# Substitutions in a minibinder against a phage gp6-like head-tail connector protein

The target is a phage gp6-like head-tail connector protein.

Target sequence: MCSNKLLDKKPLSVPDQEPVDLESVKEFMNVDFDEKNNTISSLIIAARTLLEDKYDIGIVKKRLQVVVDNSCGGIELPGFPVSNISAVDKDGAVVDLNTIGGDVVYVESPCSCYLKISYDSGYEIADVPEVYKTAIKEQVTWMFSNLNDVEVAKTIAPLAEVNLLPYRRNGFGVFL

Starting binder: RPITRRDLRRLLRIIKESGVFSEETIDRAQRAIDNGDYEEALRALQELARELQRAIRRRFRRRS

The predicted pose of the binder on its target:
């Protein structure tokens, strides 16, 4: 009997670039000095990663893999928007999936208690919504202002959170 | 995923702890949360968060 659990989730690739560049972030932050450029560049990556994880969204396109223990339910894939979805069973045989609503997949028949699903999560750089790019800049601003307080720096910037709460996804889910 | 009262309370708490705002400015957001008016709460919180962000960015400017 399948448990309808997420057994594993991992990236199969890393993004080649970030949707905001250093100079645009510095302009947003009112930073006119160069001594912290490496720090700010590192914060861009950290901010984008944190926001993707906190809200279960995909901002920058990357390949993800999930392994699920699911027999017959609809599966909500984390990291919306998702595309190029494929699956194999425990033996590596291709499993055909149907898609509902862009991010829910299901197996018509036969049901499987093990699915390894590979897919693209996120947007091409040119297509990243402005709300996400702005949220990254807001988050970098927050992290930079709190470099001396690691616990605060790990929190979501209030303005980024207000703007992103409507976009928050459920993460992995199963619908029976 | 639906926005919850817990989400809004957490957000307001972080804004309060910044020390940037008077209790009067906070009260609009607090009342909206307490009344379950989530649209008004988000509007009030957005205004507060925007002002907080501006205050933070002002601190980064190089002194003349």
């Amino acid at each position: 009997m399948c448990s309808n659990k997420l057994l594993d989730k991992k990236p199969l690739s890393v993004p080649d670039q970030e949707p905001v560049d250093l100079e645009s972030v510095k302009e947003f932050m009112n930073v006119d000095f160069d001594e912290k450029n490496n720090t700010i560049s590192s914060l861009i990556i950290a901010a984008r990663t944190l926001l993707e994880d906190k809200y279960d969204i995909g901002i920058v396109k990357k390949r993800l893999q999930v392994v699920v223990d699911n027999s017959c339910g609809g599966i909500e894939l984390p990291g919306f928007p998702v595309s190029n979805i494929s699956a194999v069973d425990k033996d590596g045989a291709v499993v055909d999936l149907n898609t509902i609503g862009g991010d829910v997949v299901y197996v018509e028949s036969p049901c499987s208690c093990y699915l390894k699903i590979s897919y693209d999560s996120g947007y091409e750089i040119a297509d990243v919504p402005e709300v996400y790019k702005t949220a990254i800049k807001e988050q970098v601003t927050w992290m930079f202002s709190n470099l001396n307080d690691v616990e605060v720096a790990k929190t979501i910037a209030p303005l980024a959170e207000v703007n992103l709460l409507p976009y928050r996804r459920n993460g992995f889910g199963v619908f029976l | 995923r639906p926005i919850t009262r817990r989400d809004l309370r957490r957000l307001l708490r972080i804004i309060k702890e910044s020390g940037v705002f008077s209790e009067e400015t906070i009260d609009r957001a607090q009342r909206a949360i307490d009344n379950g008016d989530y649209e008004e709460a988000l509007r009030a919180l957005q205004e507060l968060a925007r002002e907080l962000q501006r205050a933070i960015r002002r601190r980064f400017r190089r002194r003349s």

All structures and binding effects described here are model predictions, and experiments might show otherwise.

## Arg50 to Gln and Arg57 to Glu

With Arg50 to Gln and Arg57 to Glu, predicted binding falls sharply relative to the starting design, the initial parent. In the binder's third helix, Gln50 gains packing on the target's Leu159. However, Arg57 hydrogen-bonds to the backbone of target Phe28 and packs on Met29, whereas Glu57 only grazes that region. Losing this long hydrogen-bond donor is a plausible cause.

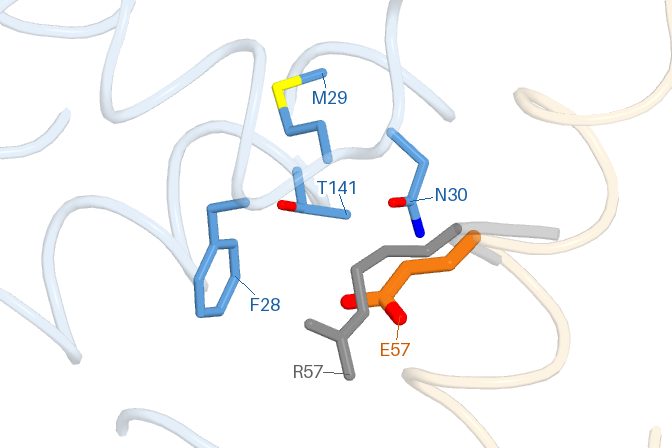
Arg57 to Glu near target Phe28, Met29, Asn30 and Thr141, with the old side chain gray, the new one orange and target residues blue. Here and below, any dashes link polar atoms that lie close in one sampled model; only those that persist from model to model count as bonds in the text.

## Arg10 to Glu and Leu42 to Ile

When it comes to Arg10 to Glu with Leu42 to Ile, predicted binding gets worse. Reversing the charge in the first helix removes a salt bridge to the target's Glu161, and binder Asp7 stops packing on target Leu165. Position 42 remains peripheral, so the lost ion pair is the likelier explanation.

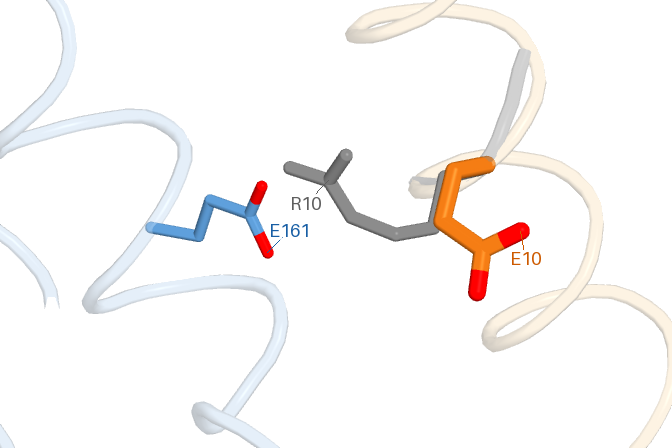
Arg10 to Glu beside target Glu161.

## Ala49 to Met and Arg62 to Tyr

Versus the parent, the variant with Ala49 to Met and Arg62 to Tyr is predicted to be a far weaker binder. It has no reliable bound arrangement. The parent's Ala49 sits against target Pro158 and Leu159, where methionine may not fit, although a contribution from the more peripheral position 62 cannot be excluded.

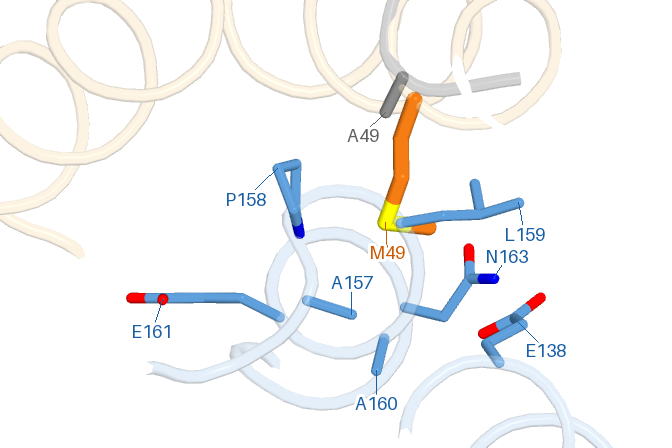
Ala49 to Met, overlaid on the parent's pose, near target Glu138, Pro158 and Leu159.

## Ile14 to Leu, Gln53 to Asn and Phe60 to Ile

The result for Ile14 to Leu, Gln53 to Asn and Phe60 to Ile is that predicted binding deteriorates. Leu14 loses the target's Trp142 and Pro158, while the shorter Asn53 keeps Leu159 but misses Glu138 and Thr141. Phe60 covers target Met29, Val31, Thr141, Phe144 and Ser145, of which Ile60 retains only Phe144. These simultaneous losses leave the cause unresolved.

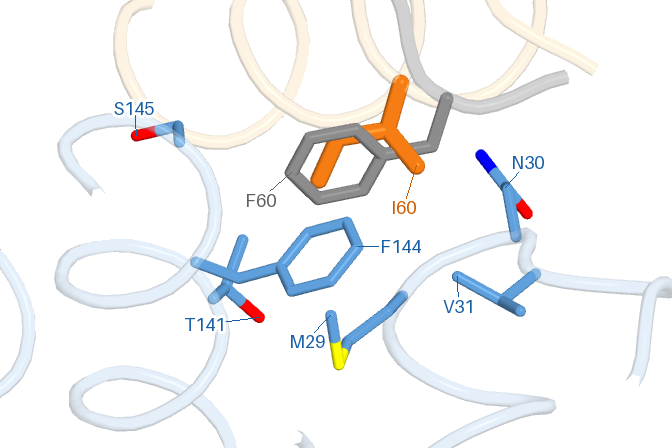
Phe60 to Ile among target Met29, Val31, Thr141, Phe144 and Ser145.

## Ile3 to Ser, Ile56 to Tyr and Phe60 to Gln

If the binder acquires Ile3 to Ser, Ile56 to Tyr and Phe60 to Gln, the complex is expected to be far less stable. No dependable pose emerges. The replaced side chains pack on target Leu165, Trp142 and the Phe144 patch, respectively, and their more polar successors may suit these greasy surfaces poorly.

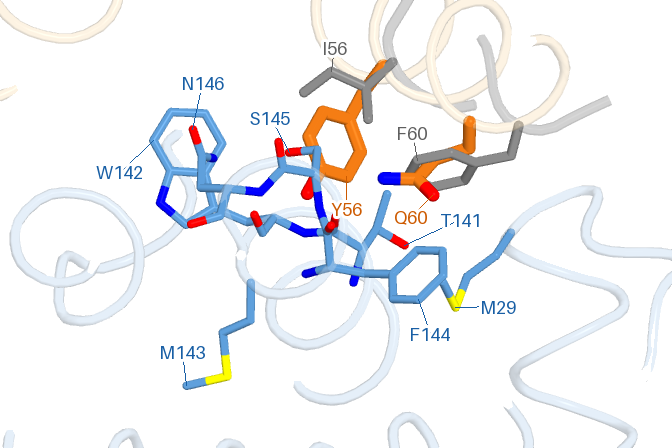
Phe60 to Gln and Ile56 to Tyr, overlaid on the parent's pose, near target Met29, Trp142 and Phe144.

## Arg50 to Met and Leu52 to Met

With Arg50 to Met and Leu52 to Met, predicted binding is essentially unchanged, and the parent is retained. Marginal contacts become firmer: Met50 packs on target Leu159, and Met52 on Trp142 and Pro158. Binder Gln53 also gains a hydrogen bond to the backbone of target Glu138, but binder Ile14 loses Trp142, which may offset the gains.

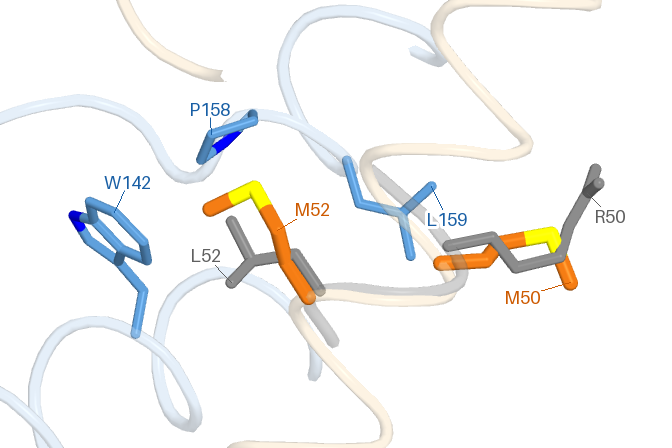
Leu52 to Met and Arg50 to Met beside target Trp142, Pro158 and Leu159.

## Ile3 to Thr and Ile14 to Leu

As for Ile3 to Thr with Ile14 to Leu, predicted binding gets much worse. Leu14 here preserves the packing on target Trp142 and Pro158. In the binder's N-terminal loop, however, the smaller, more polar Thr3 only brushes target Leu165, suggesting that position 3 needs a substantial hydrophobic side chain.

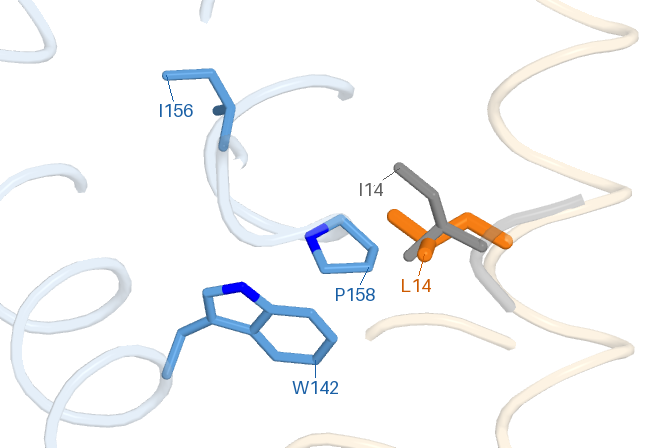
Ile14 to Leu beside target Trp142, Ile156 and Pro158.

## Asp7 to Ser and Arg62 to Tyr

Against the parent, the variant with Asp7 to Ser and Arg62 to Tyr is predicted to bind far more weakly. Ser7 loses both the salt bridge to target Arg168 and the packing on Leu165. The backbone hydrogen bonds from binder Arg1 and Pro2 to Arg168 also vanish, so Asp7 may help anchor the whole N-terminus. Tyr62 makes no lasting contact, though it has now appeared in two much weaker predicted binders.

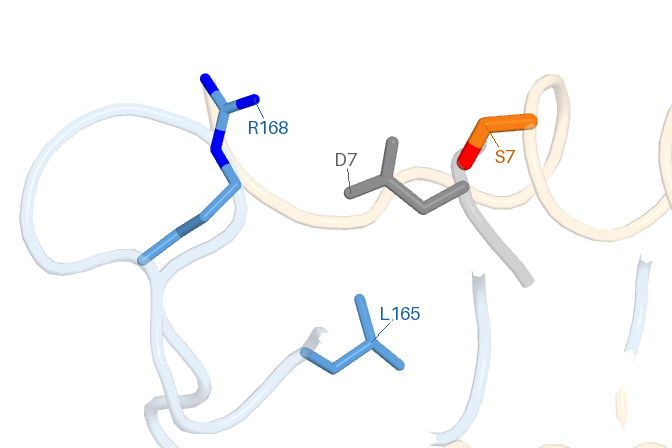
Asp7 to Ser beside target Leu165 and Arg168.

## Gln46 to Arg and Ser64 to Gln

The finding for Gln46 to Arg with Ser64 to Gln is that predicted binding improves, and this variant becomes the parent. Like the glutamine it replaces, Arg46 packs on target Val162 and hydrogen-bonds to Asn163. The C-terminal position 64 has no persistent contact before or after. The contacts therefore do not explain the gain.

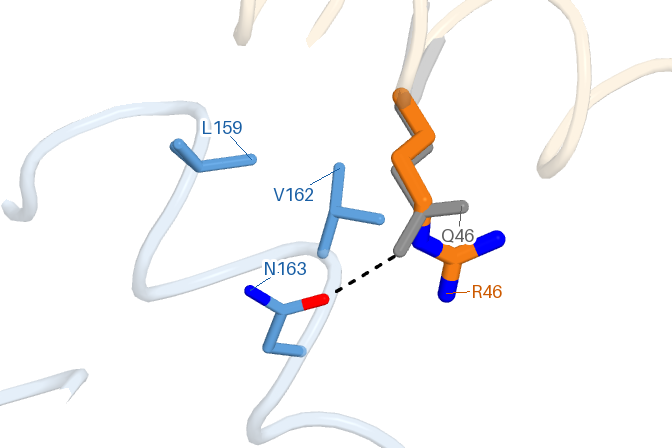
Gln46 to Arg beside target Leu159, Val162 and Asn163.

## Arg1 to Glu and Phe60 to His

Given Arg1 to Glu and Phe60 to His, the complex is predicted to be less stable. Glu1 turns a like-charge approach to target Arg168 into a salt bridge, which should be favorable. His60 hydrogen-bonds to the backbone of target Met29 and keeps Val31 and Phe144, but loses Thr141 and Ser145. Burying a polar ring may cost more than the new bonds repay.

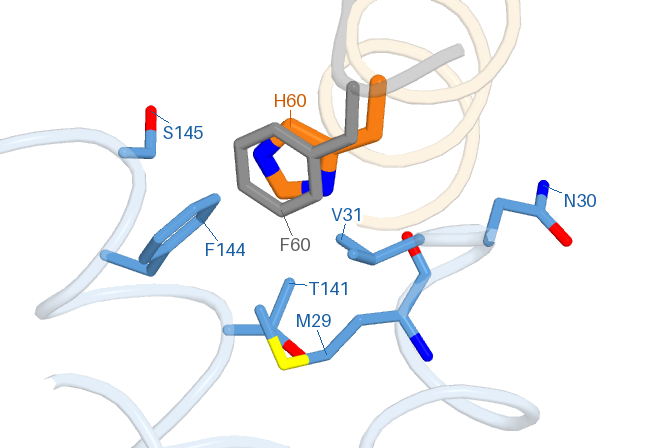
Phe60 to His among target Met29, Val31, Thr141, Phe144 and Ser145.

## Leu11 to Ile, Ile14 to Leu and Phe60 to Ile

With Leu11 to Ile, Ile14 to Leu and Phe60 to Ile, predicted binding rises, and all three are carried forward. Ile11 keeps target Pro158, Glu161 and Val162, Leu14 shifts to Thr155, and Ile60 holds only Phe144. Binder Arg57 leaves target Met29 to pack on and hydrogen-bond with Asn30, which may compensate. Leu14 and Ile60 previously fared worse alongside Asn53, so their effect appears to depend on the accompanying substitutions.

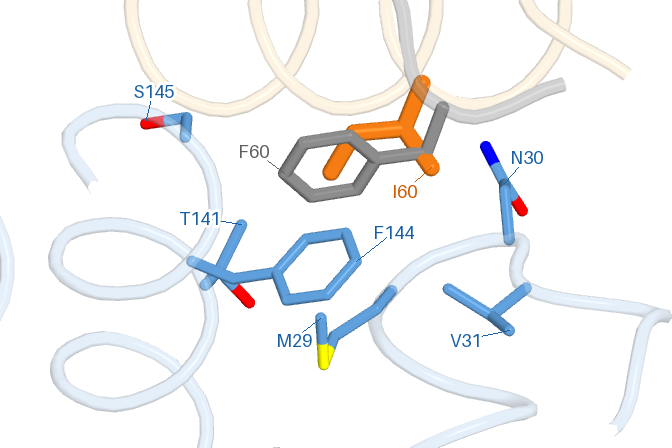
Phe60 to Ile near target Met29, Asn30, Val31 and Phe144.

## Leu14 to Asn, Ile56 to Gln and Ile60 to Glu

Turning to Leu14 to Asn, Ile56 to Gln and Ile60 to Glu, predicted binding gets far worse. Asn14 loses target Thr155, and binder Arg57 loosens its hold on target Asn30. Gln56 and Glu60 still touch the target's Trp142 and Phe144, respectively, and both reach Ser145. Even so, stripping water from polar groups to place them against aromatic rings is probably costly.

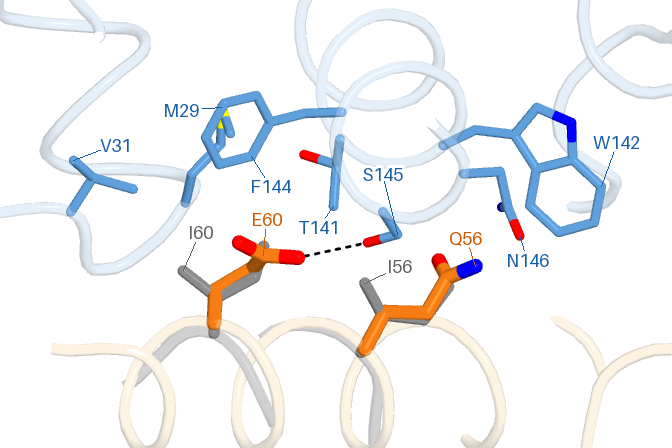
Ile60 to Glu and Ile56 to Gln near target Trp142, Phe144 and Ser145.

## Pro2 to Leu, Gln53 to Trp and Ile60 to Trp

Compared with the parent, the variant with Pro2 to Leu, Gln53 to Trp and Ile60 to Trp is a far weaker predicted binder. Trp60 spreads widely, reaching even target Phe33, while Trp53 trades target Glu138 for Phe28. Leu2 keeps its backbone hydrogen bond to target Arg168, but binder Arg1 loses its own. The bulky rings may shift the helix, or removing proline may loosen the N-terminus.

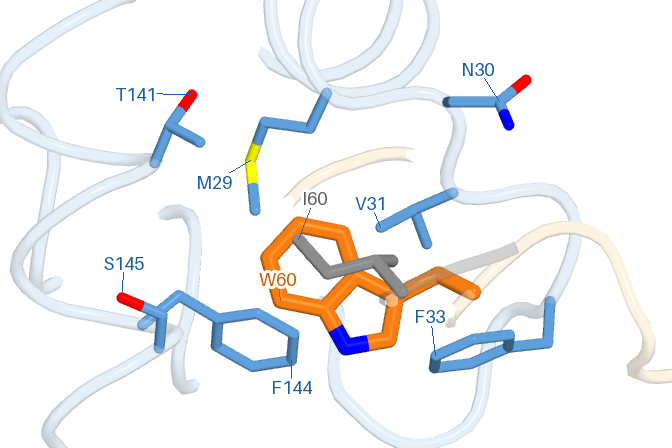
Ile60 to Trp among target Met29, Val31, Phe33, Thr141, Phe144 and Ser145.

## Arg46 to Glu, Leu52 to Tyr and Ile56 to Arg

The outcome for Arg46 to Glu, Leu52 to Tyr and Ile56 to Arg is that predicted binding deteriorates severely. The variant has no trustworthy placement on the target. Arg56 would bring a charge to the hydrophobic contact with target Trp142, Tyr52 could crowd the same region, and Glu46 reverses the charge beside target Asn163. Any of these could be responsible.

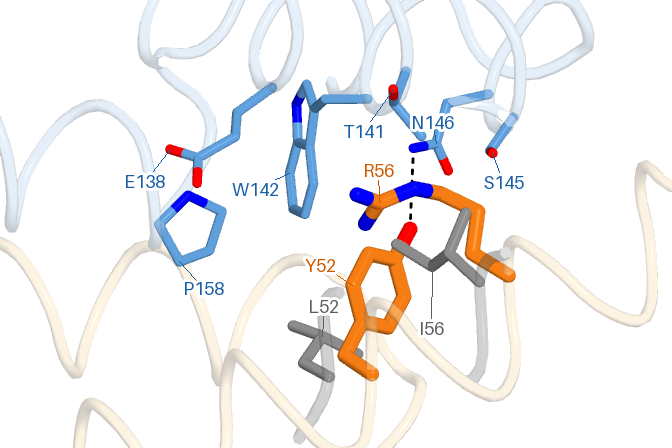
Ile56 to Arg and Leu52 to Tyr, overlaid on the parent's pose, near target Glu138, Trp142 and Pro158.

## Ile15 to Leu and Arg57 to Lys

Should the binder acquire Ile15 to Leu and Arg57 to Lys, the complex is expected to be about as stable as before. Leu15 still packs on target Pro158. Lys57 keeps the hydrogen bond to the backbone of target Phe28 and its own backbone bond to Asn30, so a long, positive donor seems sufficient. Neither substitution is kept.

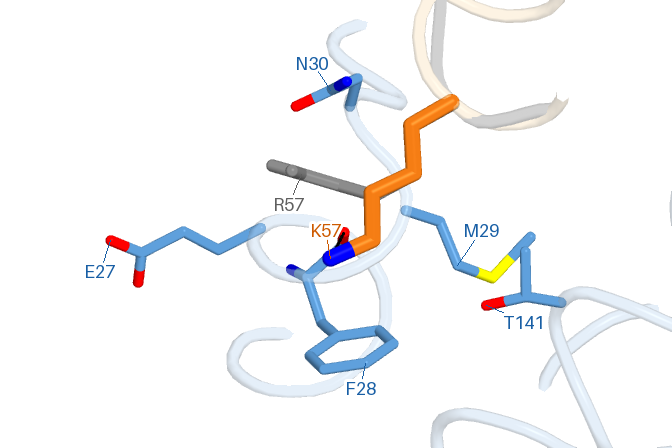
Arg57 to Lys near target Phe28, Met29 and Asn30.

## Glu17 to Lys and Arg57 to Lys

With Glu17 to Lys and Arg57 to Lys, predicted binding shows no clear movement, and the parent stands. Position 17 goes from no stable contact to just skimming target Val152, so its charge appears to matter little. Lys57 again bonds to target Phe28 and Asn30, although binder Arg61 loses its hydrogen bond to the latter.

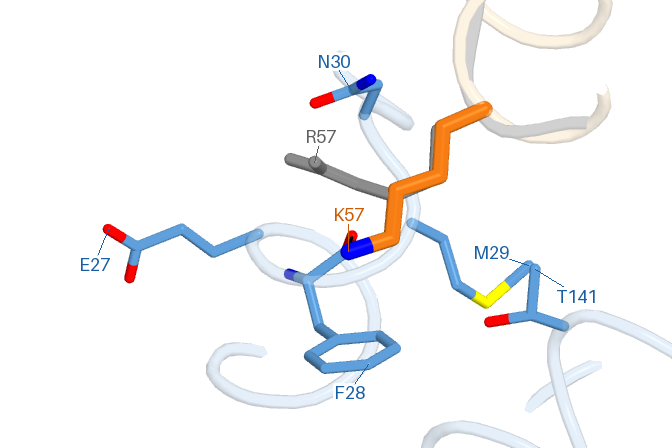
Arg57 to Lys beside target Glu27, Phe28 and Asn30.

## Glu23 to Gln, Arg57 to Lys and Arg58 to Glu

In the case of Glu23 to Gln, Arg57 to Lys and Arg58 to Glu, predicted binding stays about where it was, and none is adopted. Position 23, in the second helix, lies off the interface, and position 58 scarcely meets target Asn30 with either charge. Lys57 behaves as before. Binder Gln64 gains a hydrogen bond to the backbone of target Asp32, perhaps balancing the one binder Arg61 loses.

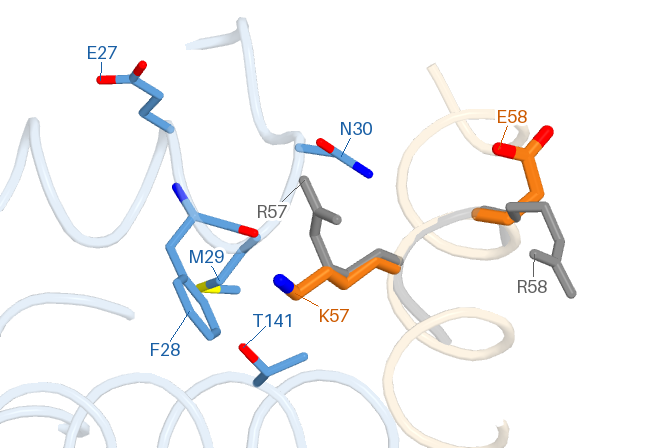
Arg57 to Lys and Arg58 to Glu near target Phe28, Met29 and Asn30.

## Gln53 to Met and Arg63 to Asn

Versus the parent, the variant with Gln53 to Met and Arg63 to Asn is predicted to be the stronger binder, and it becomes the new parent. Met53 keeps target Glu138, Thr141 and Leu159 and adds Phe28, while binder Arg57 gives up a hydrogen bond to target Asn30. Position 63 stays clear of the target. Methionine's flexible, nonpolar reach is thus the likelier source of the gain, though it is not tested alone.

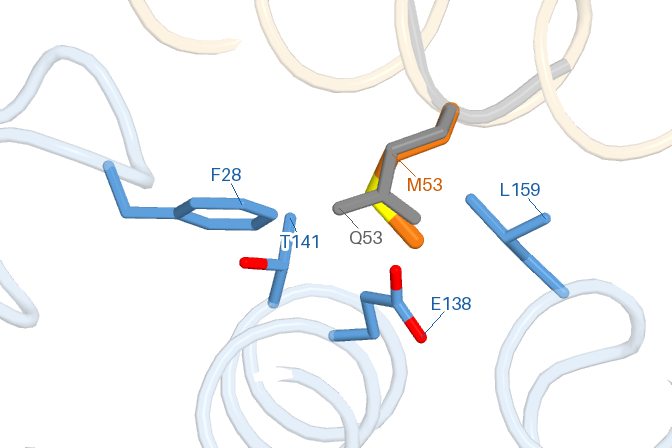
Gln53 to Met among target Phe28, Glu138, Thr141 and Leu159.

## Arg10 to Tyr, Ala49 to Trp and Ile60 to Trp

The result for Arg10 to Tyr, Ala49 to Trp and Ile60 to Trp is that predicted binding deteriorates greatly. No credible complex is obtained. Tyr10 cannot form the salt bridge to target Glu161, and Trp49 probably crowds target Pro158 and Leu159, as methionine may have done. Trp60 again accompanies a large drop, but its share is unknown.

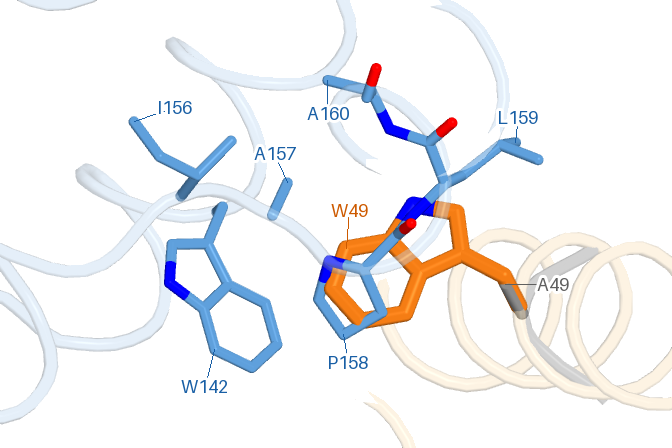
Ala49 to Trp, overlaid on the parent's pose, near target Trp142, Pro158 and Leu159.

## The final design and the target's preferences

The best design is the variant that introduces Met53 and Asn63, and it also carries Ile11, Leu14, Arg46, Ile60 and Gln64. It is predicted to bind far better than the starting design, with a confidently modelled interface.

Final binder: RPITRRDLRRILRLIKESGVFSEETIDRAQRAIDNGDYEEALRALRELARELMRAIRRRIRRNQ

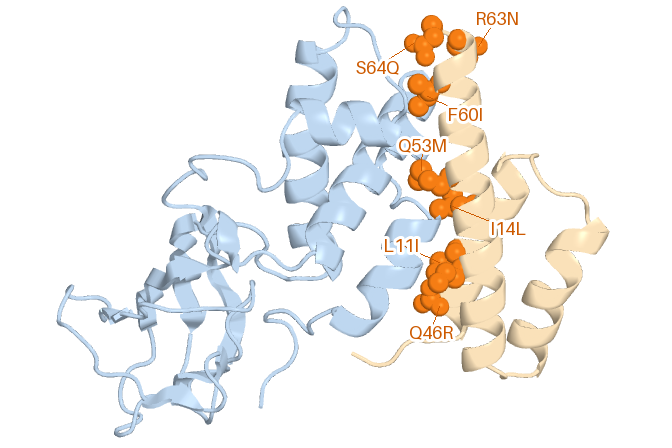
The final complex, with the target pale blue, the binder pale orange and side chains that differ from the start as orange spheres.

Although every variant combines substitutions, the predictions favor a consistent pattern. At the binder's N-terminal end, they favor hydrophobic Ile3 on target Leu165, acidic Asp7 and the backbone of Arg1 and Pro2 at target Arg168, and basic Arg10 opposite target Glu161. Leucine or isoleucine suits binder positions 11, 14 and 15, along the target's surface from Thr155 to Val162.

In the third helix, they favor Arg46 at target Val162 and Asn163, a small Ala49 against Pro158 and Leu159, and a long, flexible Met53 between Phe28 and Leu159. Nonpolar Ile56 and Ile60 suit target Trp142 and Phe144, and arginine or lysine at binder position 57 serves the target's Phe28 backbone and Asn30.

The predictions argue against polar replacements at binder positions 3, 14, 56 and 60, loss of the charges at 7, 10 and 57, bulk at 49, and tryptophan at 53 or 60, even where it enlarges the contact surface.